Target: response regulator receiver protein from Methylovorus (possibly a single domain of it).

Target sequence: MKKSILIVEDYPEAGATFKELLELLGHEVEWVVNGQSAMQKLNDGAFDLVFMDLNLPDMHGLVLLKQVQDKRLGPNTRFIAVSGHSAKDAAAVEATKVFDHYLEKPIDLAVLNRILSSTA

Starting binder sequence: MTREEREERFAELRKKIPPPIFRSIARFYFAQFRRRRKFDDDNEEEFNDEVLDAVLDQLESHWEIEEEKKKQ

Predicted structure:
């Protein structure tokens, strides 16, 4: 099922290749490189999924999610944390509680497929 | 896994997976591993081997996922 997806990723090669892969899988994808740009996109439009790197250049992904929630943006949007830390690490505990899913880098395609196949 | 074994696996997967998808998966994984690369003590051959093994595993996973969808 086609999804509208926002990628929040500051590393250009990672953002570009993830966008291309998701587009080839049949989705509509936008990609931004920081939290402020993500806020603007979420304010301007609706997305089914947001893949949000936790380590962004302007703010932590937890801070970004808090701002999104405070402004009540994306009421039907699933927010997916993306991180180099294991979901079991102490650094990841808060994110696993507040994001809809937690994806460890490098992203596993089987896990990604399960997220993409879910109904919003 | 030897490089010869790796080449054989890649050759099989190239026959099964549409080229645009194949290239996209490969580029996606190389990008993720390059971000993690240590710059001062890496064995370049070990790095490339690690990435290629991961790419092969993910290409196989993609193939298996697509085959499973055909059964449903």
């Amino acid at each position: 099922m086609k999804k509208s997806i926002l990628i929040v990723e500051d590393y250009p090669e990672a953002g570009a290749t993830f966008k291309e892969l998701l587009e080839l899988l049949g989705h509509e994808v936008e990609w931004v490189v920081n939290g402020q740009s993500a806020m603007q996109k979420l304010n301007d439009g609706a997305f089914d999924l947001v893949f949000m790197d936790l380590n962004l250049p302007d703010m932590h992904g937890l801070v970004l999610l808090k701002q999104v929630q405070d402004k009540r943006l994306g009421p039907n949007t699933r927010f997916i944390a993306v991180s180099g830390h294991s979901a079991k690490d102490a650094a990841a505990v808060e994110a696993t509680k507040v994001f809809d899913h937690y994806l460890e880098k490098p992203i596993d395609l089987a896990v990604l497929n399960r997220i993409l196949s879910s109904t919003a | 896994m030897t490089r010869e074994e790796r080449e054989e696996r890649f050759a099989e997967l190239r026959k099964k997976i549409p080229p645009p998808i194949f290239r996209s998966i490969a580029r996606f994984y190389f990008a993720q591993f390059r971000r993690r690369r240590k710059f001062d003590d890496d064995n370049e051959e070990e790095f490339n081997d690690e990435v290629l093994d991961a790419v092969l595993d993910q290409l196989e996973s993609h193939w298996e996922i697509e085959e499973e969808k055909k059964k449903q």

All structures and binding changes here come from computational prediction, and none is measured in the lab.

## Mutant 1: Ser24→Asp, Arg34→Gln

Swapped into the starting design, Ser24→Asp and Arg34→Gln are predicted to impair binding severely. Both sit in binder helix 2. Ser24 hydrogen bonds to the backbone of target Leu21; Asp loses that bond and puts a negative charge near target Glu20. Gln34 gives up the arginine's salt bridge to target Glu13, only grazing it and Tyr11. Both mutations plausibly suit this acidic surface poorly, but their effects cannot be separated.

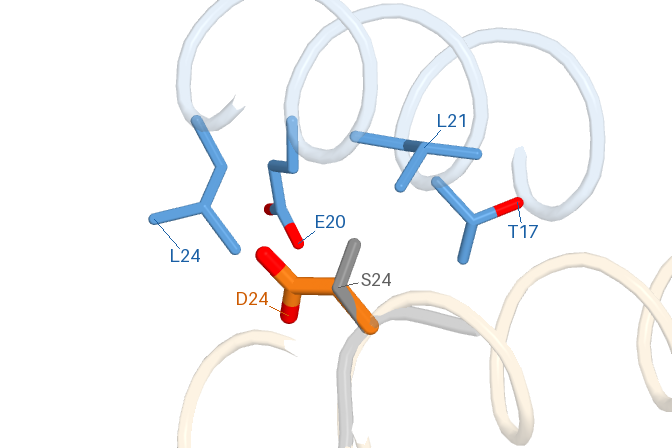
Ser24→Asp near target Thr17, Glu20, Leu21 and Leu24, with the old side chain gray, the new one orange and target residues blue. Each close-up shows one of several predicted models, with close polar atoms joined by dashes; only those that persist from model to model count as bonds in the text.

## Mutant 2: Gln32→Glu, Lys69→Leu

Predicted consequence of Gln32→Glu with Lys69→Leu: weakened binding. Gln32, in helix 2, hydrogen bonds to the backbone of Ile107 in a target loop. Glu lies against target Lys105 and Pro106 without that bond, perhaps because it lacks the amide's hydrogen donor. In helix 3, Leu69 loses the lysine's hydrogen bond to target Asn113. Either loss could matter, and new salt bridges from binder Arg35 do not compensate.

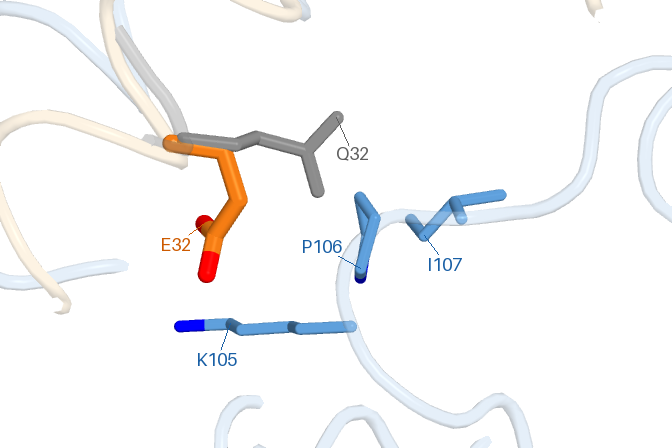
Gln32→Glu beside target Lys105, Pro106 and Ile107.

## Mutant 3: Phe28→His, Lys69→Ser

Under Phe28→His and Lys69→Ser, predicted affinity goes down. Phe28, in helix 2, nestles among target Thr17, Phe18, Leu21 and Ile107. The smaller, more polar His hydrogen bonds to Thr17 and keeps Phe18, but loses Leu21 and Ile107, suggesting a poorer match for this largely hydrophobic patch. Ser69 drops the bond to target Asn113. Binder Gln32 also loses its backbone bond, and Arg34 and Arg35 their salt bridges, so the cause may be spread out.

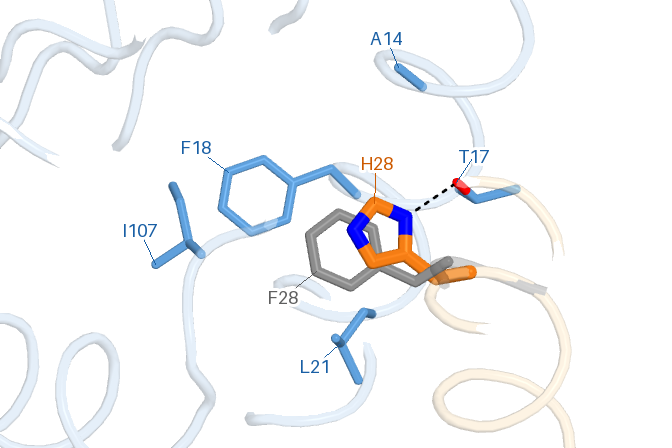
Phe28→His among target Ala14, Thr17, Phe18, Leu21 and Ile107.

## Mutant 4: Asp40→Glu

Introduced into the working design, still the starting sequence, Asp40→Glu leaves predicted binding about the same. Neither side chain makes lasting contact with the target from this binder loop, and the charge is conserved. The mutation is not kept.

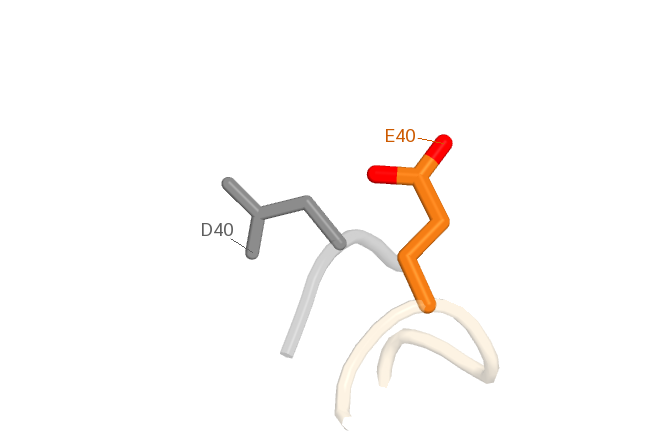
Asp40→Glu, with no target residue near enough to draw.

## Mutant 5: Ala31→Ile

Predicted consequence of Ala31→Ile: weaker binding. Ala31, in helix 2, rests against target Glu13. Ile reaches Tyr11 and Ala14 as well, and binder Arg35 gains a salt bridge to target Glu9. These additions do not explain the decline. One possibility is that a bulky, branched side chain fits awkwardly where the helices approach closely.

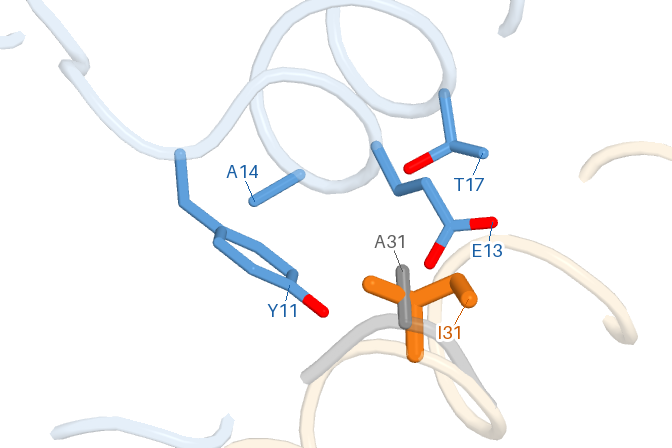
Ala31→Ile facing target Tyr11, Glu13, Ala14 and Thr17.

## Mutant 6: Phe28→Ser, Tyr29→Lys

Under Phe28→Ser and Tyr29→Lys, predicted affinity falls sharply. The model can no longer place the binder reliably, so new contacts cannot be read. Phe28 normally covers the hydrophobic patch, while its neighbor Tyr29 lies along target Pro106, Ile107 and Leu109. Replacing both rings with a small polar residue and a charged one probably removes much of the interface's nonpolar center.

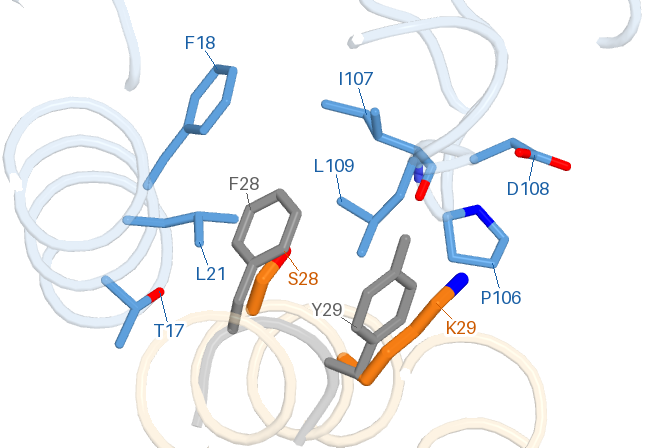
Phe28→Ser and Tyr29→Lys laid onto the earlier design's pose, with target Thr17, Phe18, Leu21 and Pro106 through Leu109.

## Mutant 7: Ile21→Leu

Swapped into the working design, Ile21→Leu is predicted to impair binding. Binder Ile21, in helix 2, leans on target Leu24, whereas its replacement only brushes target Leu21, Leu24 and Leu25. Binder Ile65 also loses contact with target Ala110. The two isomers are similarly hydrophobic, so shape is the likely difference.

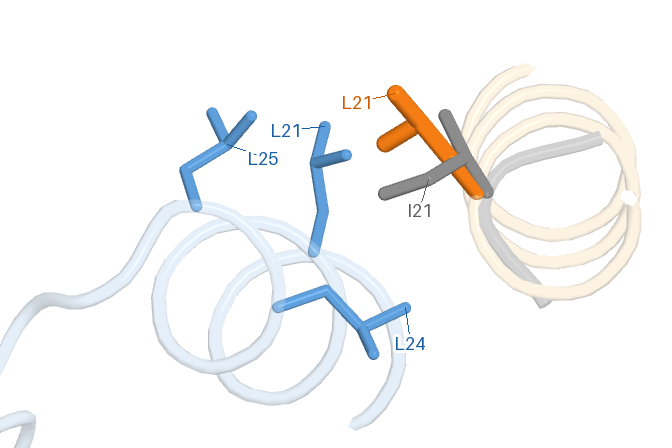
Binder Ile21→Leu opposite target Leu21, Leu24 and Leu25.

## Mutant 8: Ile25→Leu

Predicted consequence of Ile25→Leu: greatly weakened binding. At this helix 2 position, Leu keeps the isoleucine's contact with target Leu109 and adds target Leu21. Nearby, however, binder Pro20 loses target Leu24, and binder Tyr29 no longer rests against Pro106 or Leu109, though it gains a bond to the Leu109 backbone. Moving the side chain's branch point may disturb how the surrounding helix sits.

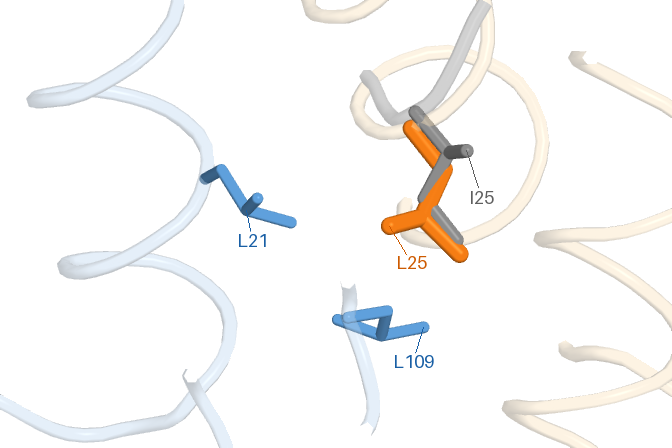
Ile25→Leu with target Leu21 and Leu109.

## Mutant 9: Tyr29→Met

Under Tyr29→Met, predicted affinity goes up. Met gives up the tyrosine's close packing and its hydrogen bond to the backbone of target Ile107, and only skims Pro106 and Ile107. Meanwhile binder Phe28 gains contact with target Leu109. A slimmer, flexible side chain may let its neighbors settle better, though the contacts alone do not establish this. The mutant becomes the working design.

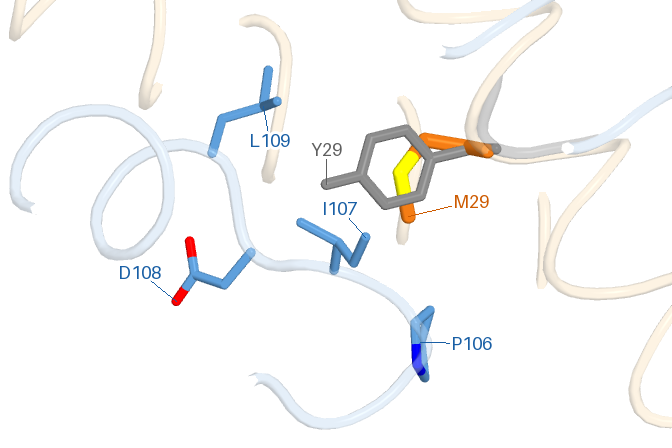
Tyr29→Met alongside target Pro106, Ile107, Asp108 and Leu109.

## Mutant 10: Gln32→Phe

Placed in the new working design, Gln32→Phe is expected to impair binding. The ring lies against target Lys105, Pro106 and Ile107, but cannot reproduce the glutamine's hydrogen bond to the Ile107 backbone. Binder Phe33 and Arg36 lose target Pro106, and Phe28 loses Leu109. Nonpolar bulk appears to be a poor substitute for that bond.

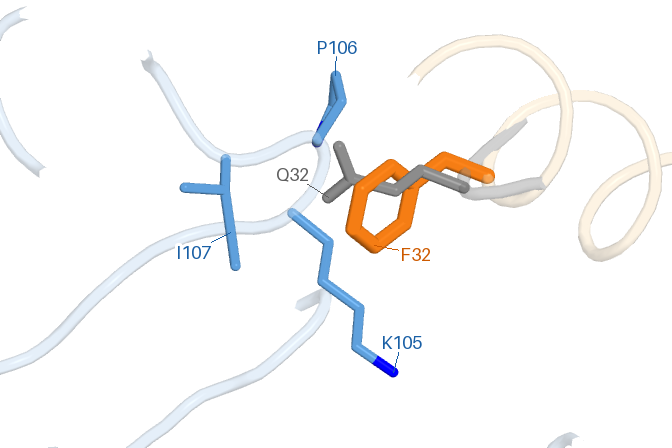
Gln32→Phe beside target Lys105, Pro106 and Ile107.

## Mutant 11: Phe28→Pro, Met29→Phe

Predicted consequence of Phe28→Pro with Met29→Phe: a large loss of binding. No dependable arrangement of the complex emerges. Pro removes the ring that spans target Thr17, Phe18, Leu21, Ile107 and Leu109, and, lacking a backbone NH, may distort helix 2. Phe29 restores aromatic bulk where Met makes only light contact, but its own effect is not isolated.

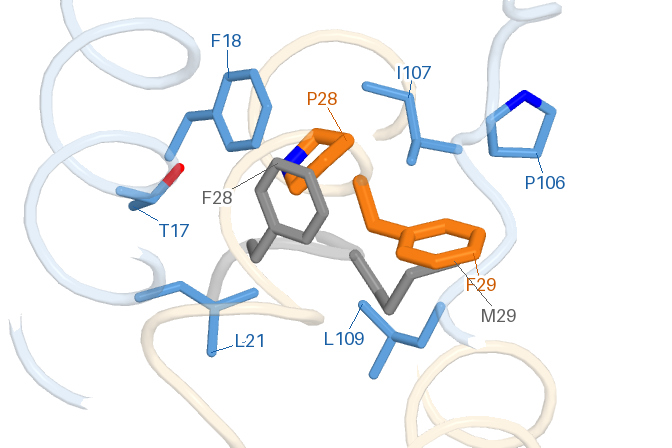
Phe28→Pro and Met29→Phe laid onto the earlier design's pose, with target Thr17, Phe18, Leu21, Pro106, Ile107 and Leu109.

## Mutant 12: Arg9→Lys, His62→Tyr

Under Arg9→Lys and His62→Tyr, predicted affinity rises. Position 9, in helix 1, has no persistent target contact either way. In helix 3, Tyr62 only grazes target Leu25 and Leu109, as His did. Binder Gln58 gains a hydrogen bond to target Asp108, while Phe28 loses Leu109. The new bond may help, but the contacts give no clear explanation, and neither mutation can be credited alone. Both join Met29 in the working design.

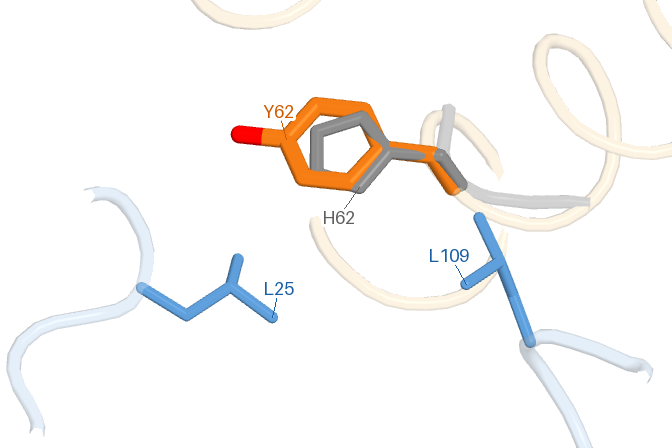
His62→Tyr near target Leu25 and Leu109.

## Mutant 13: Phe33→Trp, Tyr62→Ile

Swapped into the working design, Phe33→Trp and Tyr62→Ile are predicted to impair binding markedly. Trp33, in helix 2, rests on target Pro106 just as Phe does. Ile62 sits more firmly against target Leu109, and binder Phe28 regains that residue, but binder Gln58 loses its hydrogen bond to Asp108. The larger ring or the branched Ile might shift the fit; the contacts do not account for so large a drop.

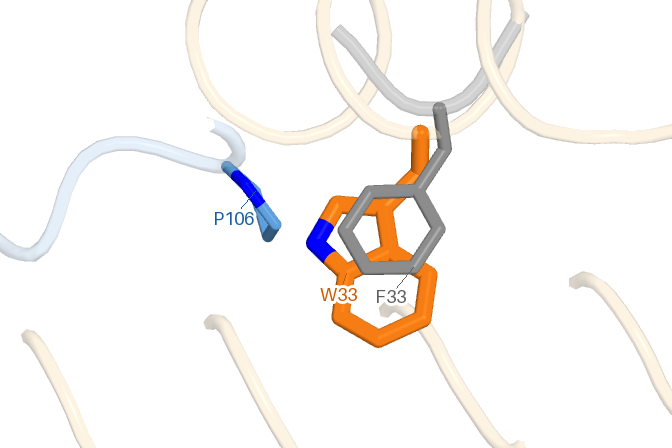
Phe33→Trp against target Pro106.

## Mutant 14: Ser24→Ala

Predicted consequence of Ser24→Ala: binding is essentially preserved. Ala keeps the contact with target Leu21 without the serine's hydrogen bond to its backbone. That bond therefore looks dispensable, suggesting that mutant 1 suffers instead from the aspartate's charge or size, the loss of Arg34, or both. The working design retains Ser24.

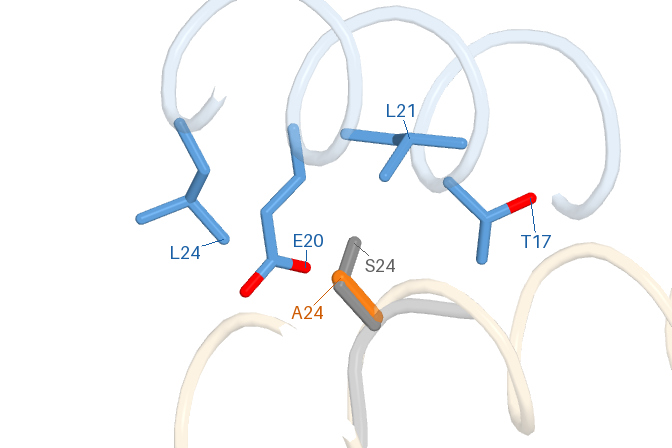
Ser24→Ala near target Thr17, Glu20, Leu21 and Leu24.

## Mutant 15: Gln32→Val

Under Gln32→Val, predicted affinity drops steeply. The short, branched Val touches target Pro106 but loses both the packing and the backbone bond at Ile107. Binder Phe28 also loses target Leu21, and Gln58 its bond to Asp108. Glu, Phe and Val at position 32 all lack the Ile107 bond, and all appear in mutants predicted to bind less well, which points to the value of the amide.

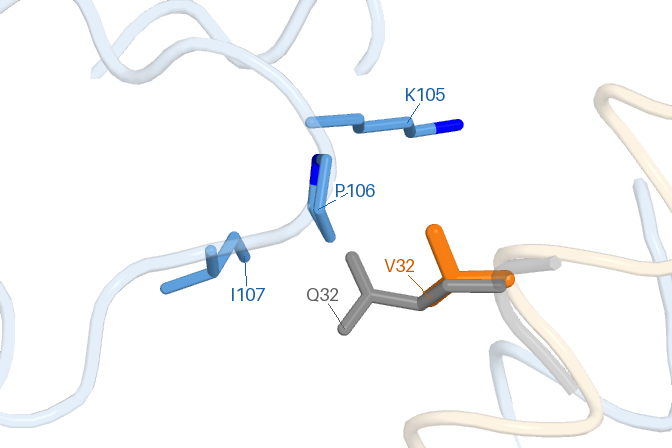
Gln32→Val beside target Lys105, Pro106 and Ile107.

## Mutant 16: Phe39→Arg

Introduced into the working design, Phe39→Arg does not appreciably alter predicted binding. Neither residue holds a contact with the target from this binder loop, which probably explains why such different chemistry is tolerated. Binder Ile21 picks up target Leu24 without evident benefit. The mutation is not kept.

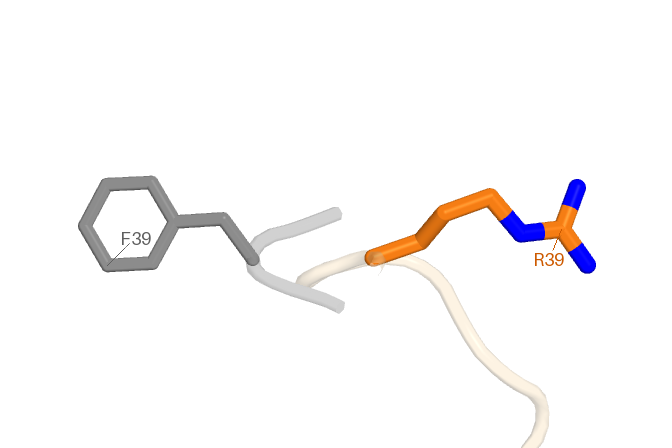
Phe39→Arg, with no target residue near enough to draw.

## Final design and what the target favors

The best design is mutant 12, carrying Arg9→Lys, Tyr29→Met and His62→Tyr. It is predicted to bind better than the starting design, with a confidently modelled interface.

Final binder sequence: MTREEREEKFAELRKKIPPPIFRSIARFMFAQFRRRRKFDDDNEEEFNDEVLDAVLDQLESYWEIEEEKKKQ

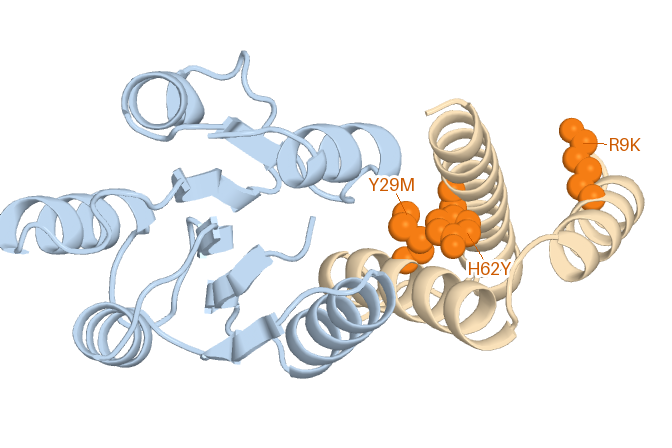
The whole final complex, with the target pale blue, the binder pale orange and side chains that differ from the start as orange spheres.

The predictions favor an interface carried mainly by binder helix 2. Phe28 supplies a hydrophobic ring for target Thr17, Phe18, Leu21 and Ile107; every mutant replacing it fares worse, although each carries a second mutation. Gln32 supplies an amide that reaches the target Ile107 backbone, and Phe33 rests on Pro106. Ile is preferred over Leu at binder position 21 and especially 25, while flexible Met does better than Tyr at 29. Small side chains suit binder positions 24 (Ser or Ala) and 31 (Ala).

Around this center, binder Arg27, Arg34 and Arg35 pair with target Glu20, Glu13 and Asp10, respectively, though none is tested alone. From helix 3, Gln58 hydrogen bonds to target Asp108 and the Leu109 backbone, and Ile65 lies against Asn113. Tyr62 is favored in combination with Lys9. Binder loop positions 39 and 40 tolerate the mutations tried, without gain.

The predictions argue against polar residues or proline at 28, nonpolar replacements for Gln32, added bulk at 31 and, less certainly, negative charge near target Glu20. Extra contact alone is a poor guide on this target, where even swapping Ile for Leu can cost much of the predicted binding.